# Substitutions in a nanobody against a DUF2087 domain

An arginine lies on a strand of our target, a positive charge at a site otherwise rich in glutamates and tyrosines. The target is a DUF2087 domain-containing protein from Bacillales, possibly just one domain of it, and our binder is a nanobody. Every structure and outcome here is computed, with no assay behind it.

The target sequence: MKSSTNEAYKASVINNFMTREGRLRHIPAQYKKKLVILEHLVEQLEEGRVYPEKEINAYIQTYHEDFATIRREFIIHEYMSRDREMYVRNPRERWTKWEEV

The starting nanobody: QVQLQESGGGLVQPGGSLRLSCAASGFISDDDIMSWVRQAPGEGREWVSVISGDGDTTYYVDSVKGRFTIARDNVKNTLYLLMDSLKSDDTAVYYCAKEKLLSVGKSGIYWGQGTQVTVSS

This is the structural model for those sequences.
């Protein structure tokens, strides 16, 4: 029950905030919805792989123009870690979980 | 299409040093991100060190900081890893990797064949 309800909620948020072309319409203002979108954007990156800042910026820009805000959110909610200009995708265990909000 | 060939691996005692080289058969531009990635038997891949296209920014995983140095020579199309103070935990196959700026996720990484580094007394 909880799992199927969570899947339905996630799918609804993604459908509402992502275009058919896969771009982000805008960053959600509601915290839980924002976490769903952030997870959706970051999960395609490879765990443990190192991405220079220019690469992460370019990746985020394929979705949304405000890459600096989204990149900062990745750090705040522990989807990624930063060492100067290098970014690493964290294991899911470290992520802030939208399901627990 | 780029082909990468590593060399310089071998058997060394703890505390020893090695220099790994990675020769590219294709063009390496200022936009190419270059990496050394290692994998021990039964382990996942670990990005050991990364250098930005212009060479200005480097990354080292915590376990090798202060011991390893990454460098690139875009004129010679060569990537280096200087490894000092080697430990048994450094034993792995070391791969050279090249990544285009436009690639993300699993695609767009070009891997070398790997060179074995074994640190054993």
């Amino acid at each position: 029950m909880k799992s199927s309800t969570n899947e339905a909620y996630k799918a609804s948020v993604i459908n509402n905030f992502m275009t058919r072309e896969g771009r982000l319409r805008h960053i959600p203002a509601q915290y839980k919805k924002k976490l769903v979108i952030l997870e959706h954007l970051v999960e395609q990156l490879e765990e443990g792989r190192v991405y220079p800042e220019k690469e992460i910026n370019a990746y985020i820009q394929t979705y949304h123009e405000d890459f600096a805000t989204i990149r900062r959110e990745f750090i705040i909610h522990e989807y990624m870690s930063r060492d100067r200009e290098m970014y690493v995708r964290n294991p899911r265990e470290r992520w802030t979980k939208w399901e627990e909000v | 299409q780029v082909q990468l060939q590593e060399s310089g691996g071998g058997l060394v005692q703890p505390g020893g040093s090695l220099r790994l080289s990675c020769a590219a058969s294709g063009f390496i531009s200022d936009d190419d991100i270059m990496s050394w990635v290692r994998q021990a038997p039964g382990e996942g891949r670990e990005w050991v060190s990364v250098i930005s296209g212009d060479g200005d920014t480097t990354y080292y995983v915590d376990s090798v900081k202060g011991r390893f140095t990454i460098a690139r020579d875009n004129v010679k199309n060569t990537l280096y890893l200087l490894m000092d103070s080697l430990k048994s935990d450094d034993t792995a196959v070391y791969y050279c990797a090249k990544e285009k700026l436009l690639s993300v996720g699993k695609s767009g990484i070009y891997w070398g064949q790997g060179t074995q580094v074994t640190v054993s007394s």

Numbering runs sequentially along each chain, with no antibody scheme, and both chains happen to have a V50 and a Y59. Substitutions are always in the binder. Each variant is compared with the reference, meaning the best design so far.

That arginine is target R49. At the start it forms a salt bridge with binder E99 and lies against binder W47 and I109. In CDR2, binder Y59 rests on target V50, D83, M86 and V88. In CDR1, I33 meets target P52 and E55, while L101 and V104 of CDR3 reach toward the helix bearing target E55 and Y59.

1. If I109R is introduced into the binder, binding is predicted to weaken. The CDR3 isoleucine lies against target R49, and with arginine in its place the complex has no reliable arrangement. Repulsion between the two arginines is a reasonable guess, though we have no new contacts to check it against. The starting design remains the reference.

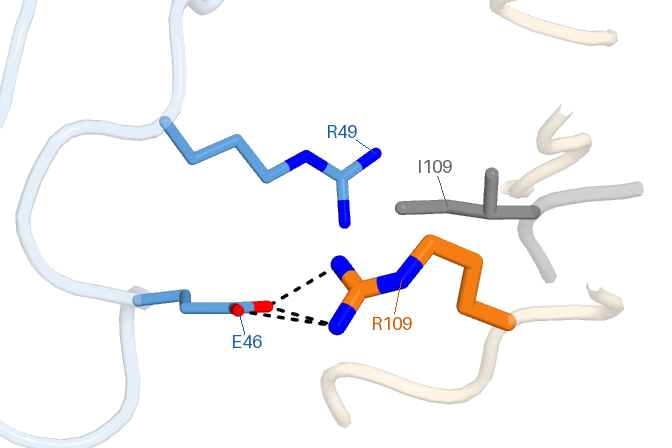
I109R beside target E46 and R49, with the old side chain gray, the new one orange and the target's residues blue. Only one of the repeated predictions is pictured each time, with dashes for its possible hydrogen bonds; a bond that most other predictions lack is treated as absent in the text.

2. With K100R+L102R+V104R+I109R introduced, predicted affinity rises, and all four CDR3 arginines go forward. The pose shifts. Where V104 rested on target Y59, R104 lies against target T62 and Y63 and hydrogen bonds to T62 and the G22 backbone. Binder R109 is still near target R49, but forms a salt bridge with target E46 and a hydrogen bond to the Q44 backbone. Binder R102 only grazes the helix, and R100 has no lasting contact. CDR2 also trades contacts, gaining a salt bridge to target K54. So a substitution that loses alone is accommodated in company, perhaps because the shift offers it an acidic partner, but we cannot credit any one arginine.

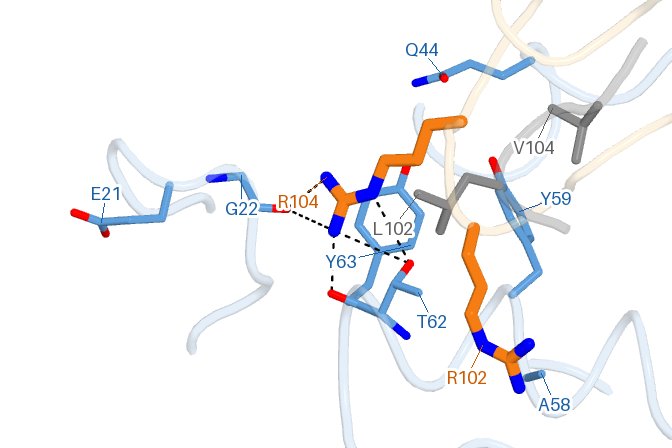
V104R and L102R near target G22, A58, Y59, T62 and Y63, with the old binder laid onto the new pose.

3. I33T+S107D, when placed in the reference, shifts modelled binding favorably, and both are kept. In CDR1, I33 was pressed against target E55. Threonine hydrogen bonds to that glutamate and touches target P52, plausibly a better match for a partly polar spot. D107 in CDR3, like the serine before it, has no steady partner. The pose moves again, restoring the starting salt bridge between binder K65 and target D83 and giving up the one to target K54. The gain belongs to the pair.

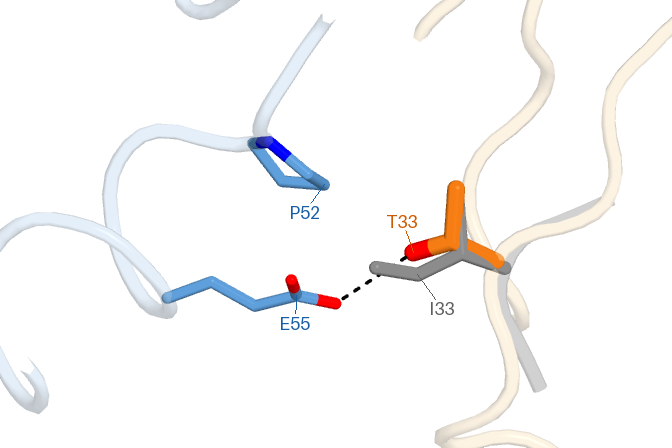
I33T beside target P52 and E55, with the old binder laid onto the new pose.

4. In the event of L101Y, affinity is expected to decrease. This CDR3 leucine nestles among target L45, Y51, E55 and Y59. Tyrosine keeps Y51 and E55 but turns toward target R49 and the V50 backbone, and the hydrogen bonds from binder positions 33 and 101 to E55 disappear. The ring is probably too large to sit as leucine does, so leucine stays.

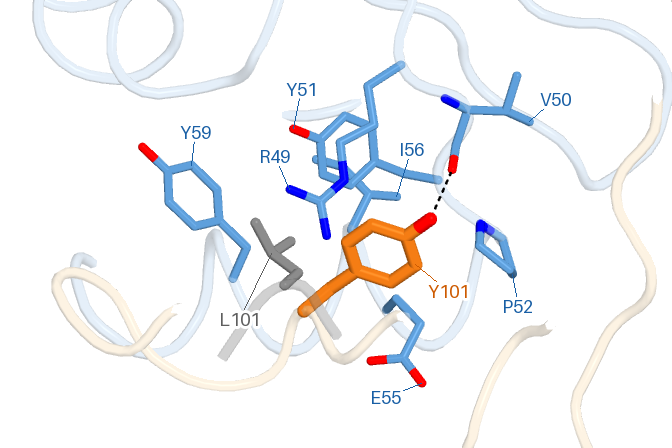
L101Y among target R49, V50, Y51, E55 and Y59.

5. Under T33V+R102L+R104V+R109V, computed binding is worse, and the set is dropped. In a shifted pose, the new side chains do find partners: L102 meets target A58, and V104 meets target L45, Y51 and Y59. But V33 lacks the hydroxyl that bonded to target E55, binder positions 45 and 109 lose their salt bridges to target E46, and binder L101 leaves L45 and Y51. Apparently the new packing does not repay those losses.

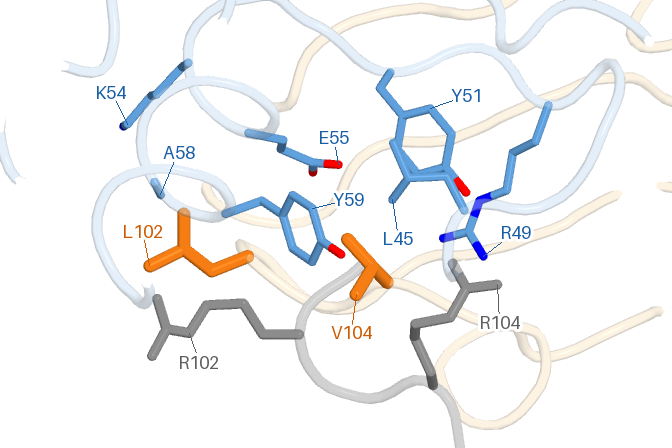
R104V and R102L near target L45, Y51, A58 and Y59, with the old binder laid onto the new pose.

6. If T33D+S52Y+R100Y+R102L is introduced, binding is predicted to weaken sharply. No dependable pose emerges, so we reason from the reference, which stands. Aspartate would put a negative charge where T33 hydrogen bonds to target E55, and a tyrosine might crowd the spot where S52 of CDR2 brushes target M86. The two CDR3 substitutions could contribute too.

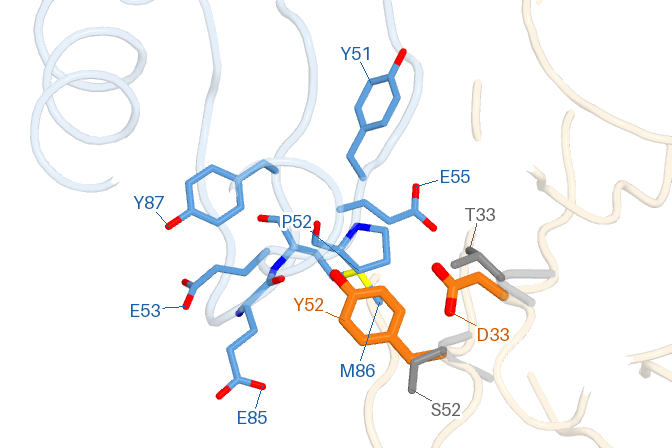
S52Y and T33D near target P52, E55, E85 and M86, with the variant laid onto the earlier pose.

7. With Y59L+R104H introduced, modelled affinity falls steeply, and the binder cannot be placed with confidence. In this reference R104 only skims target Q44, whereas binder Y59 spreads over target V50, D83, M86 and V88. Losing that broad ring is the more obvious suspect, though the two effects are not separated. Neither substitution is kept.

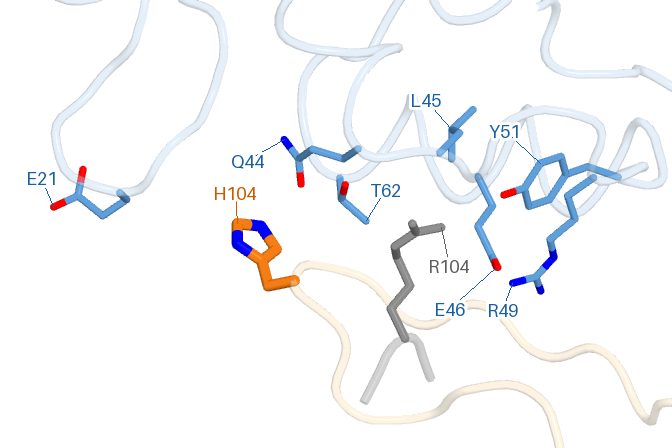
R104H near target E21, Q44 and T62, with the variant laid onto the earlier pose.

8. R100H+L101V+R104V+R109Y, placed in the reference, shifts predicted binding very unfavorably and is discarded. Valine shortens the leucine that reaches target Y51 and Y59, and tyrosine removes the charge that pairs R109 with target E46. Either might unsettle CDR3, but there is no trustworthy structure to tell us.

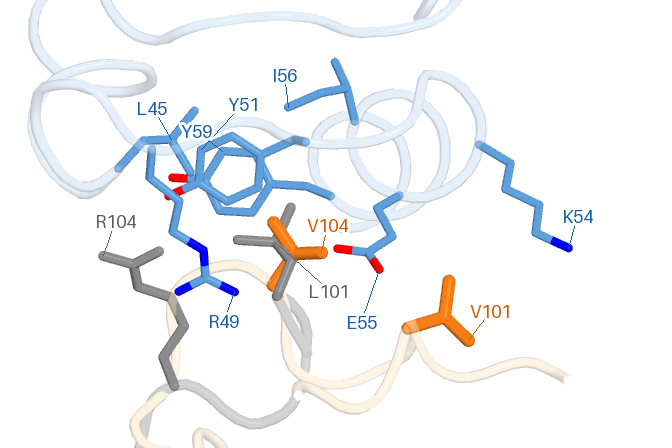
R104V and L101V near target L45, Y51, E55 and Y59, with the variant laid onto the earlier pose.

9. In the event of Y59N+R104D, affinity is expected to drop, so the reference holds. The nanobody adopts a different pose. Binder N59 leaves the strand surface for target Q61 and E65, and D104 finds no regular partner. This suggests that the tyrosine helps set the binder's position, although again position 104 changes with it.

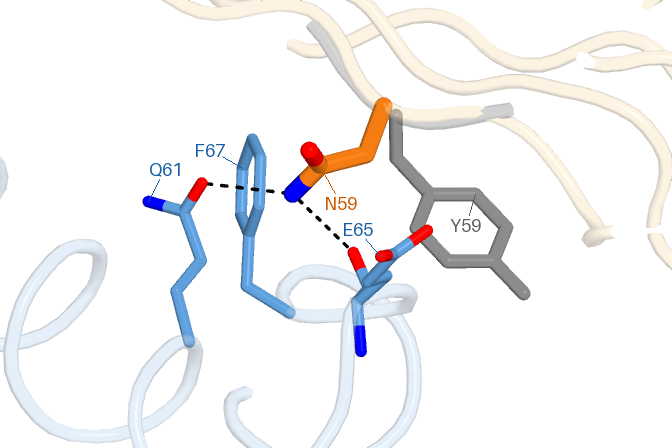
Y59N beside target Q61, E65 and F67, with the old binder laid onto the new pose.

10. Under T57S, predicted binding is better, and serine joins the reference. The CDR2 threonine hydrogen bonds to target E85 and leans on M86, while serine, a methyl group smaller, makes only glancing contact with either. The contacts do not explain this gain.

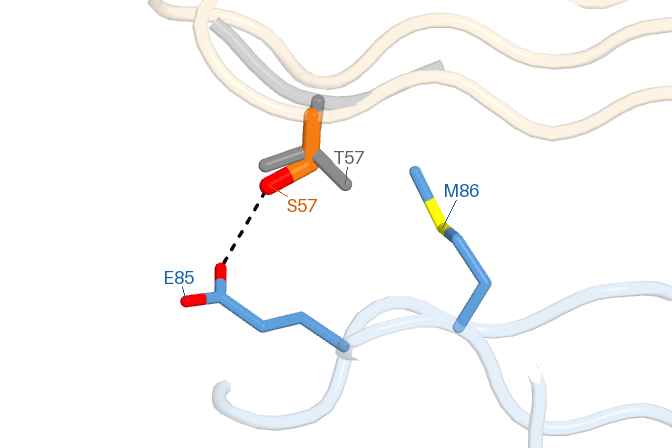
T57S beside target E85 and M86.

11. If G105K is introduced, binding is expected to weaken. This CDR3 glycine lightly touches target Y59, and lysine makes no sustained contact at all. We may be adding a flexible, charged chain that earns nothing in return. The substitution is dropped.

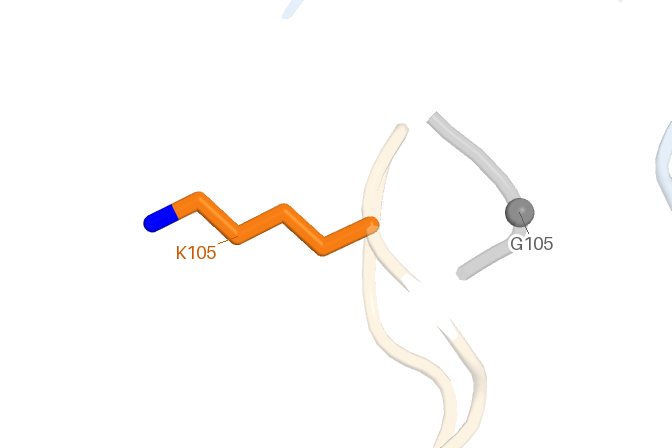
G105K, with the old binder laid onto the new pose and no target residue near enough to draw.

12. With G105W introduced, computed affinity rises, and tryptophan is carried forward. It settles against target T62. Next door, binder R104 gains packing with target Y59 and a backbone hydrogen bond to Q44, while releasing the E21 backbone. Binder V50 picks up target M86, and binder L101 loses target L45. Since lysine loses here, size alone seems insufficient; a flat ring that can lie on the helix is the likelier benefit.

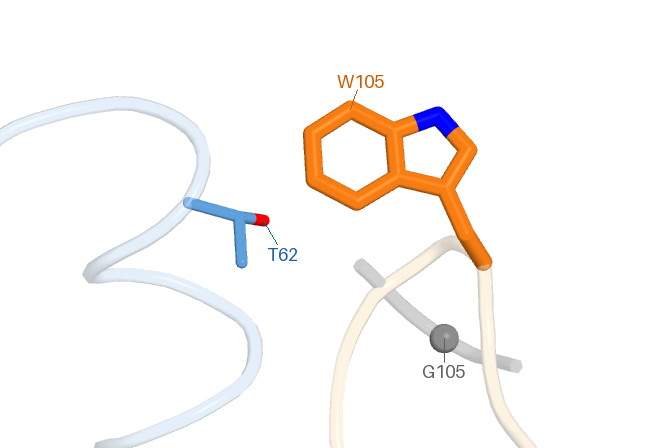
G105W beside target T62, with the old binder laid onto the new pose.

13. T33V+V50R+S57K+R104F, when placed in the reference, shifts modelled binding strongly for the worse. By now R104 hydrogen bonds to the backbone of target G22 and T62, which a phenylalanine side chain cannot do. V50R also puts a long, charged residue against nonpolar target V50 and M86. Both are plausible causes, but the variant yields no convincing pose, and all four substitutions are left behind.

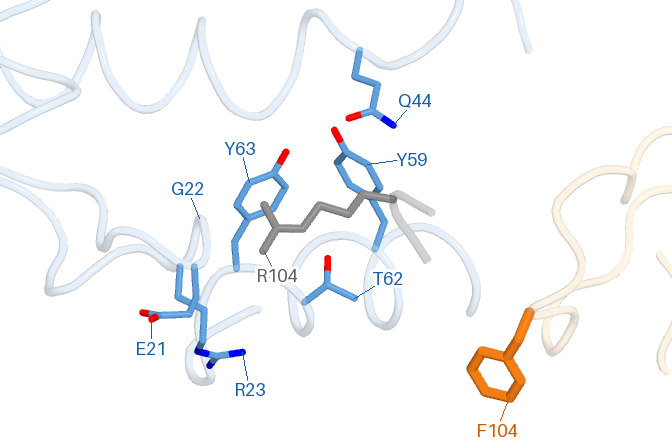
R104F near target G22, Q44, Y59, T62 and Y63, with the variant laid onto the earlier pose.

14. In the event of L101T, affinity is predicted to decrease greatly. Threonine still touches target Y51 and Y59, keeps the backbone hydrogen bond to E55, and even adds a hydrogen bond to R49. However, binder W105 comes off target T62, and binder R104 swaps its bond to target Q44 for one to E21. These changes look modest for so large a loss. Perhaps leucine's size and nonpolar shape seat the whole loop, which would also fit the tyrosine result. Leucine is retained.

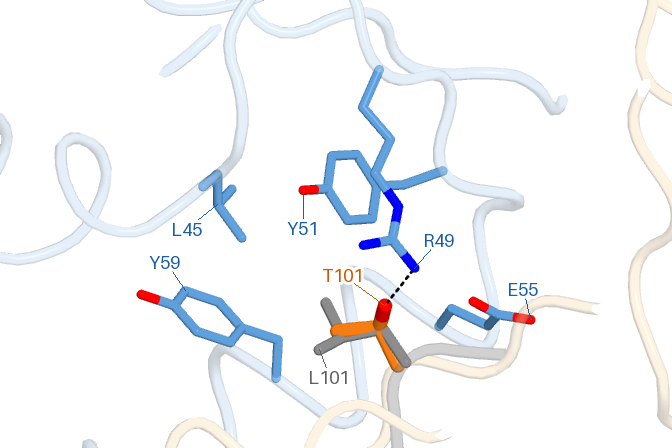
L101T among target L45, R49, Y51, E55 and Y59.

15. Under D30E+G108D, computed binding is better, and both enter the reference. Neither position, one in CDR1 and one in CDR3, holds a contact with the target before or after. The only difference is that binder L101 stops packing against target E55. An effect on loop shape or overall charge is possible, but the contacts leave the gain unexplained.

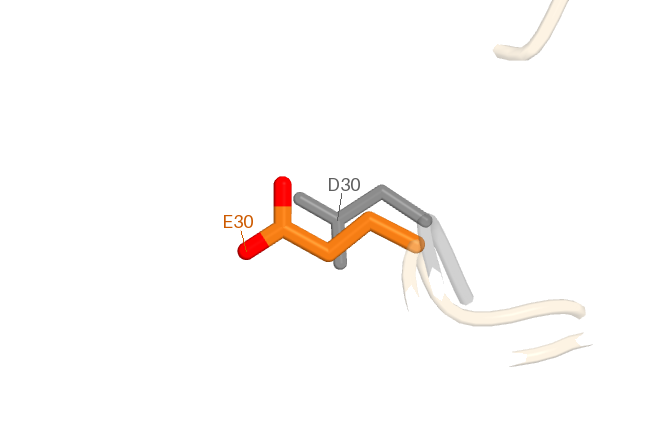
D30E, with no target residue near enough to draw.

16. If S57H is introduced, predicted binding stays about the same. In the current reference, serine hydrogen bonds to target E85, and histidine rests against that glutamate instead. One interaction seems to stand in for the other, and serine remains.

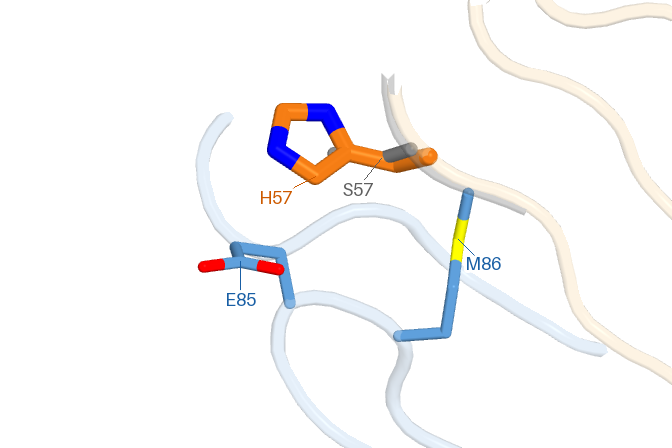
S57H beside target E85 and M86.

17. With S57K+Y59F+L101R+R104Q introduced, modelled affinity falls a long way, and the binder's placement becomes uncertain. The set replaces the serine bonded to target E85, strips the hydroxyl from binder Y59, puts a charge where leucine meets target Y51 and Y59, and shortens the side chain reaching target G22. We cannot tell whether phenylalanine alone would be tolerated. The reference is unchanged.

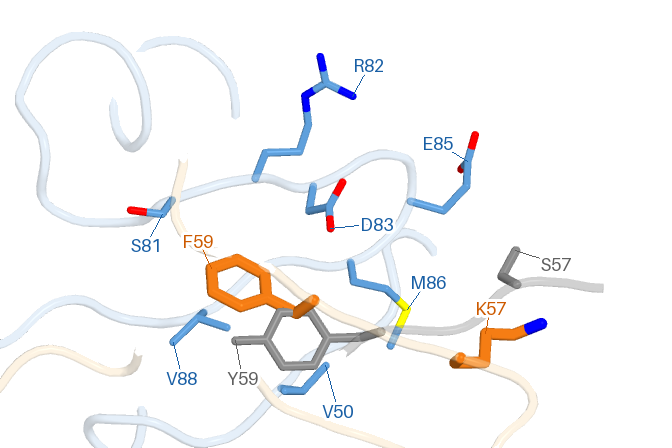
Y59F and S57K near target V50, D83, E85, M86 and V88.

18. Y59E+S103M, placed in the reference, moves predicted binding sharply downward and is not kept. No credible pose results. Binder S103 only brushes target Y59 and T62, so suspicion falls more on the glutamate, which removes the ring from target V50, M86 and V88 and brings a negative charge near D83. Crowding by the new methionine is also possible.

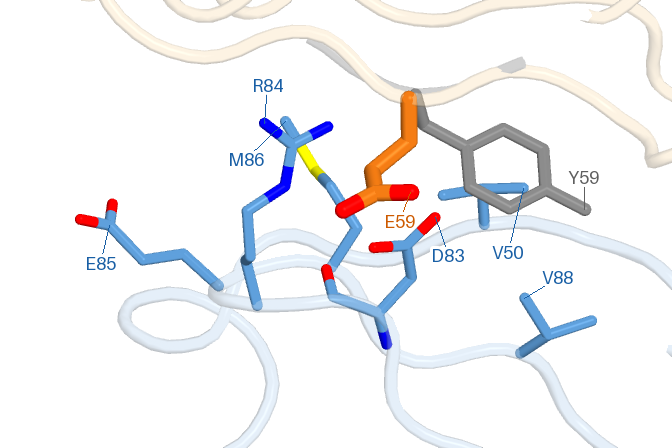
Y59E near target V50, D83, M86 and V88, with the variant laid onto the earlier pose.

The best design overall is variant 15, which carries D30E+I33T+T57S+K100R+L102R+V104R+G105W+S107D+G108D+I109R. It is predicted to bind far better than the starting nanobody, and its interface is modelled with confidence.

Its sequence: QVQLQESGGGLVQPGGSLRLSCAASGFISEDDTMSWVRQAPGEGREWVSVISGDGDSTYYVDSVKGRFTIARDNVKNTLYLLMDSLKSDDTAVYYCAKERLRSRWKDDRYWGQGTQVTVSS

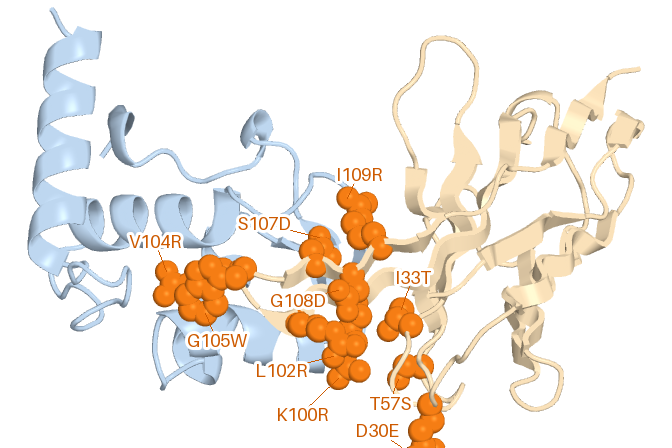
The whole final complex, with the target pale blue, the binder pale orange and the side chains that differ from the start as orange spheres.

So what does this target want? On its strands, the predictions favor aromatic and nonpolar cover. Binder W47, V50 and Y59 share target V50, with the tyrosine extending over target D83, M86 and V88. Every variant that replaces this tyrosine loses, though none changes it alone. At the edge, binder K65 pairs with target D83, and serine or histidine at binder position 57 suits target E85.

Along the helix, the predictions favor leucine at binder position 101, against target Y51 and Y59, and tryptophan at 105, against target T62. Single substitutions support both. With evidence only from combinations, they also favor arginine at 104, reaching the backbone of target G22 and T62, and threonine at 33, beside target P52.

Around the arginine where we began, the favored design matches charges: binder D107 ends up paired with target R49, and binder R45 and R109 with target E46. The predictions argue against adding R109 on its own, putting tyrosine or threonine at 101, or placing lysine at 105. They also disfavor combinations that strip out the CDR3 arginines, bring acids up to target E55 or D83, or push charged side chains into the nonpolar contacts at binder positions 50 and 101.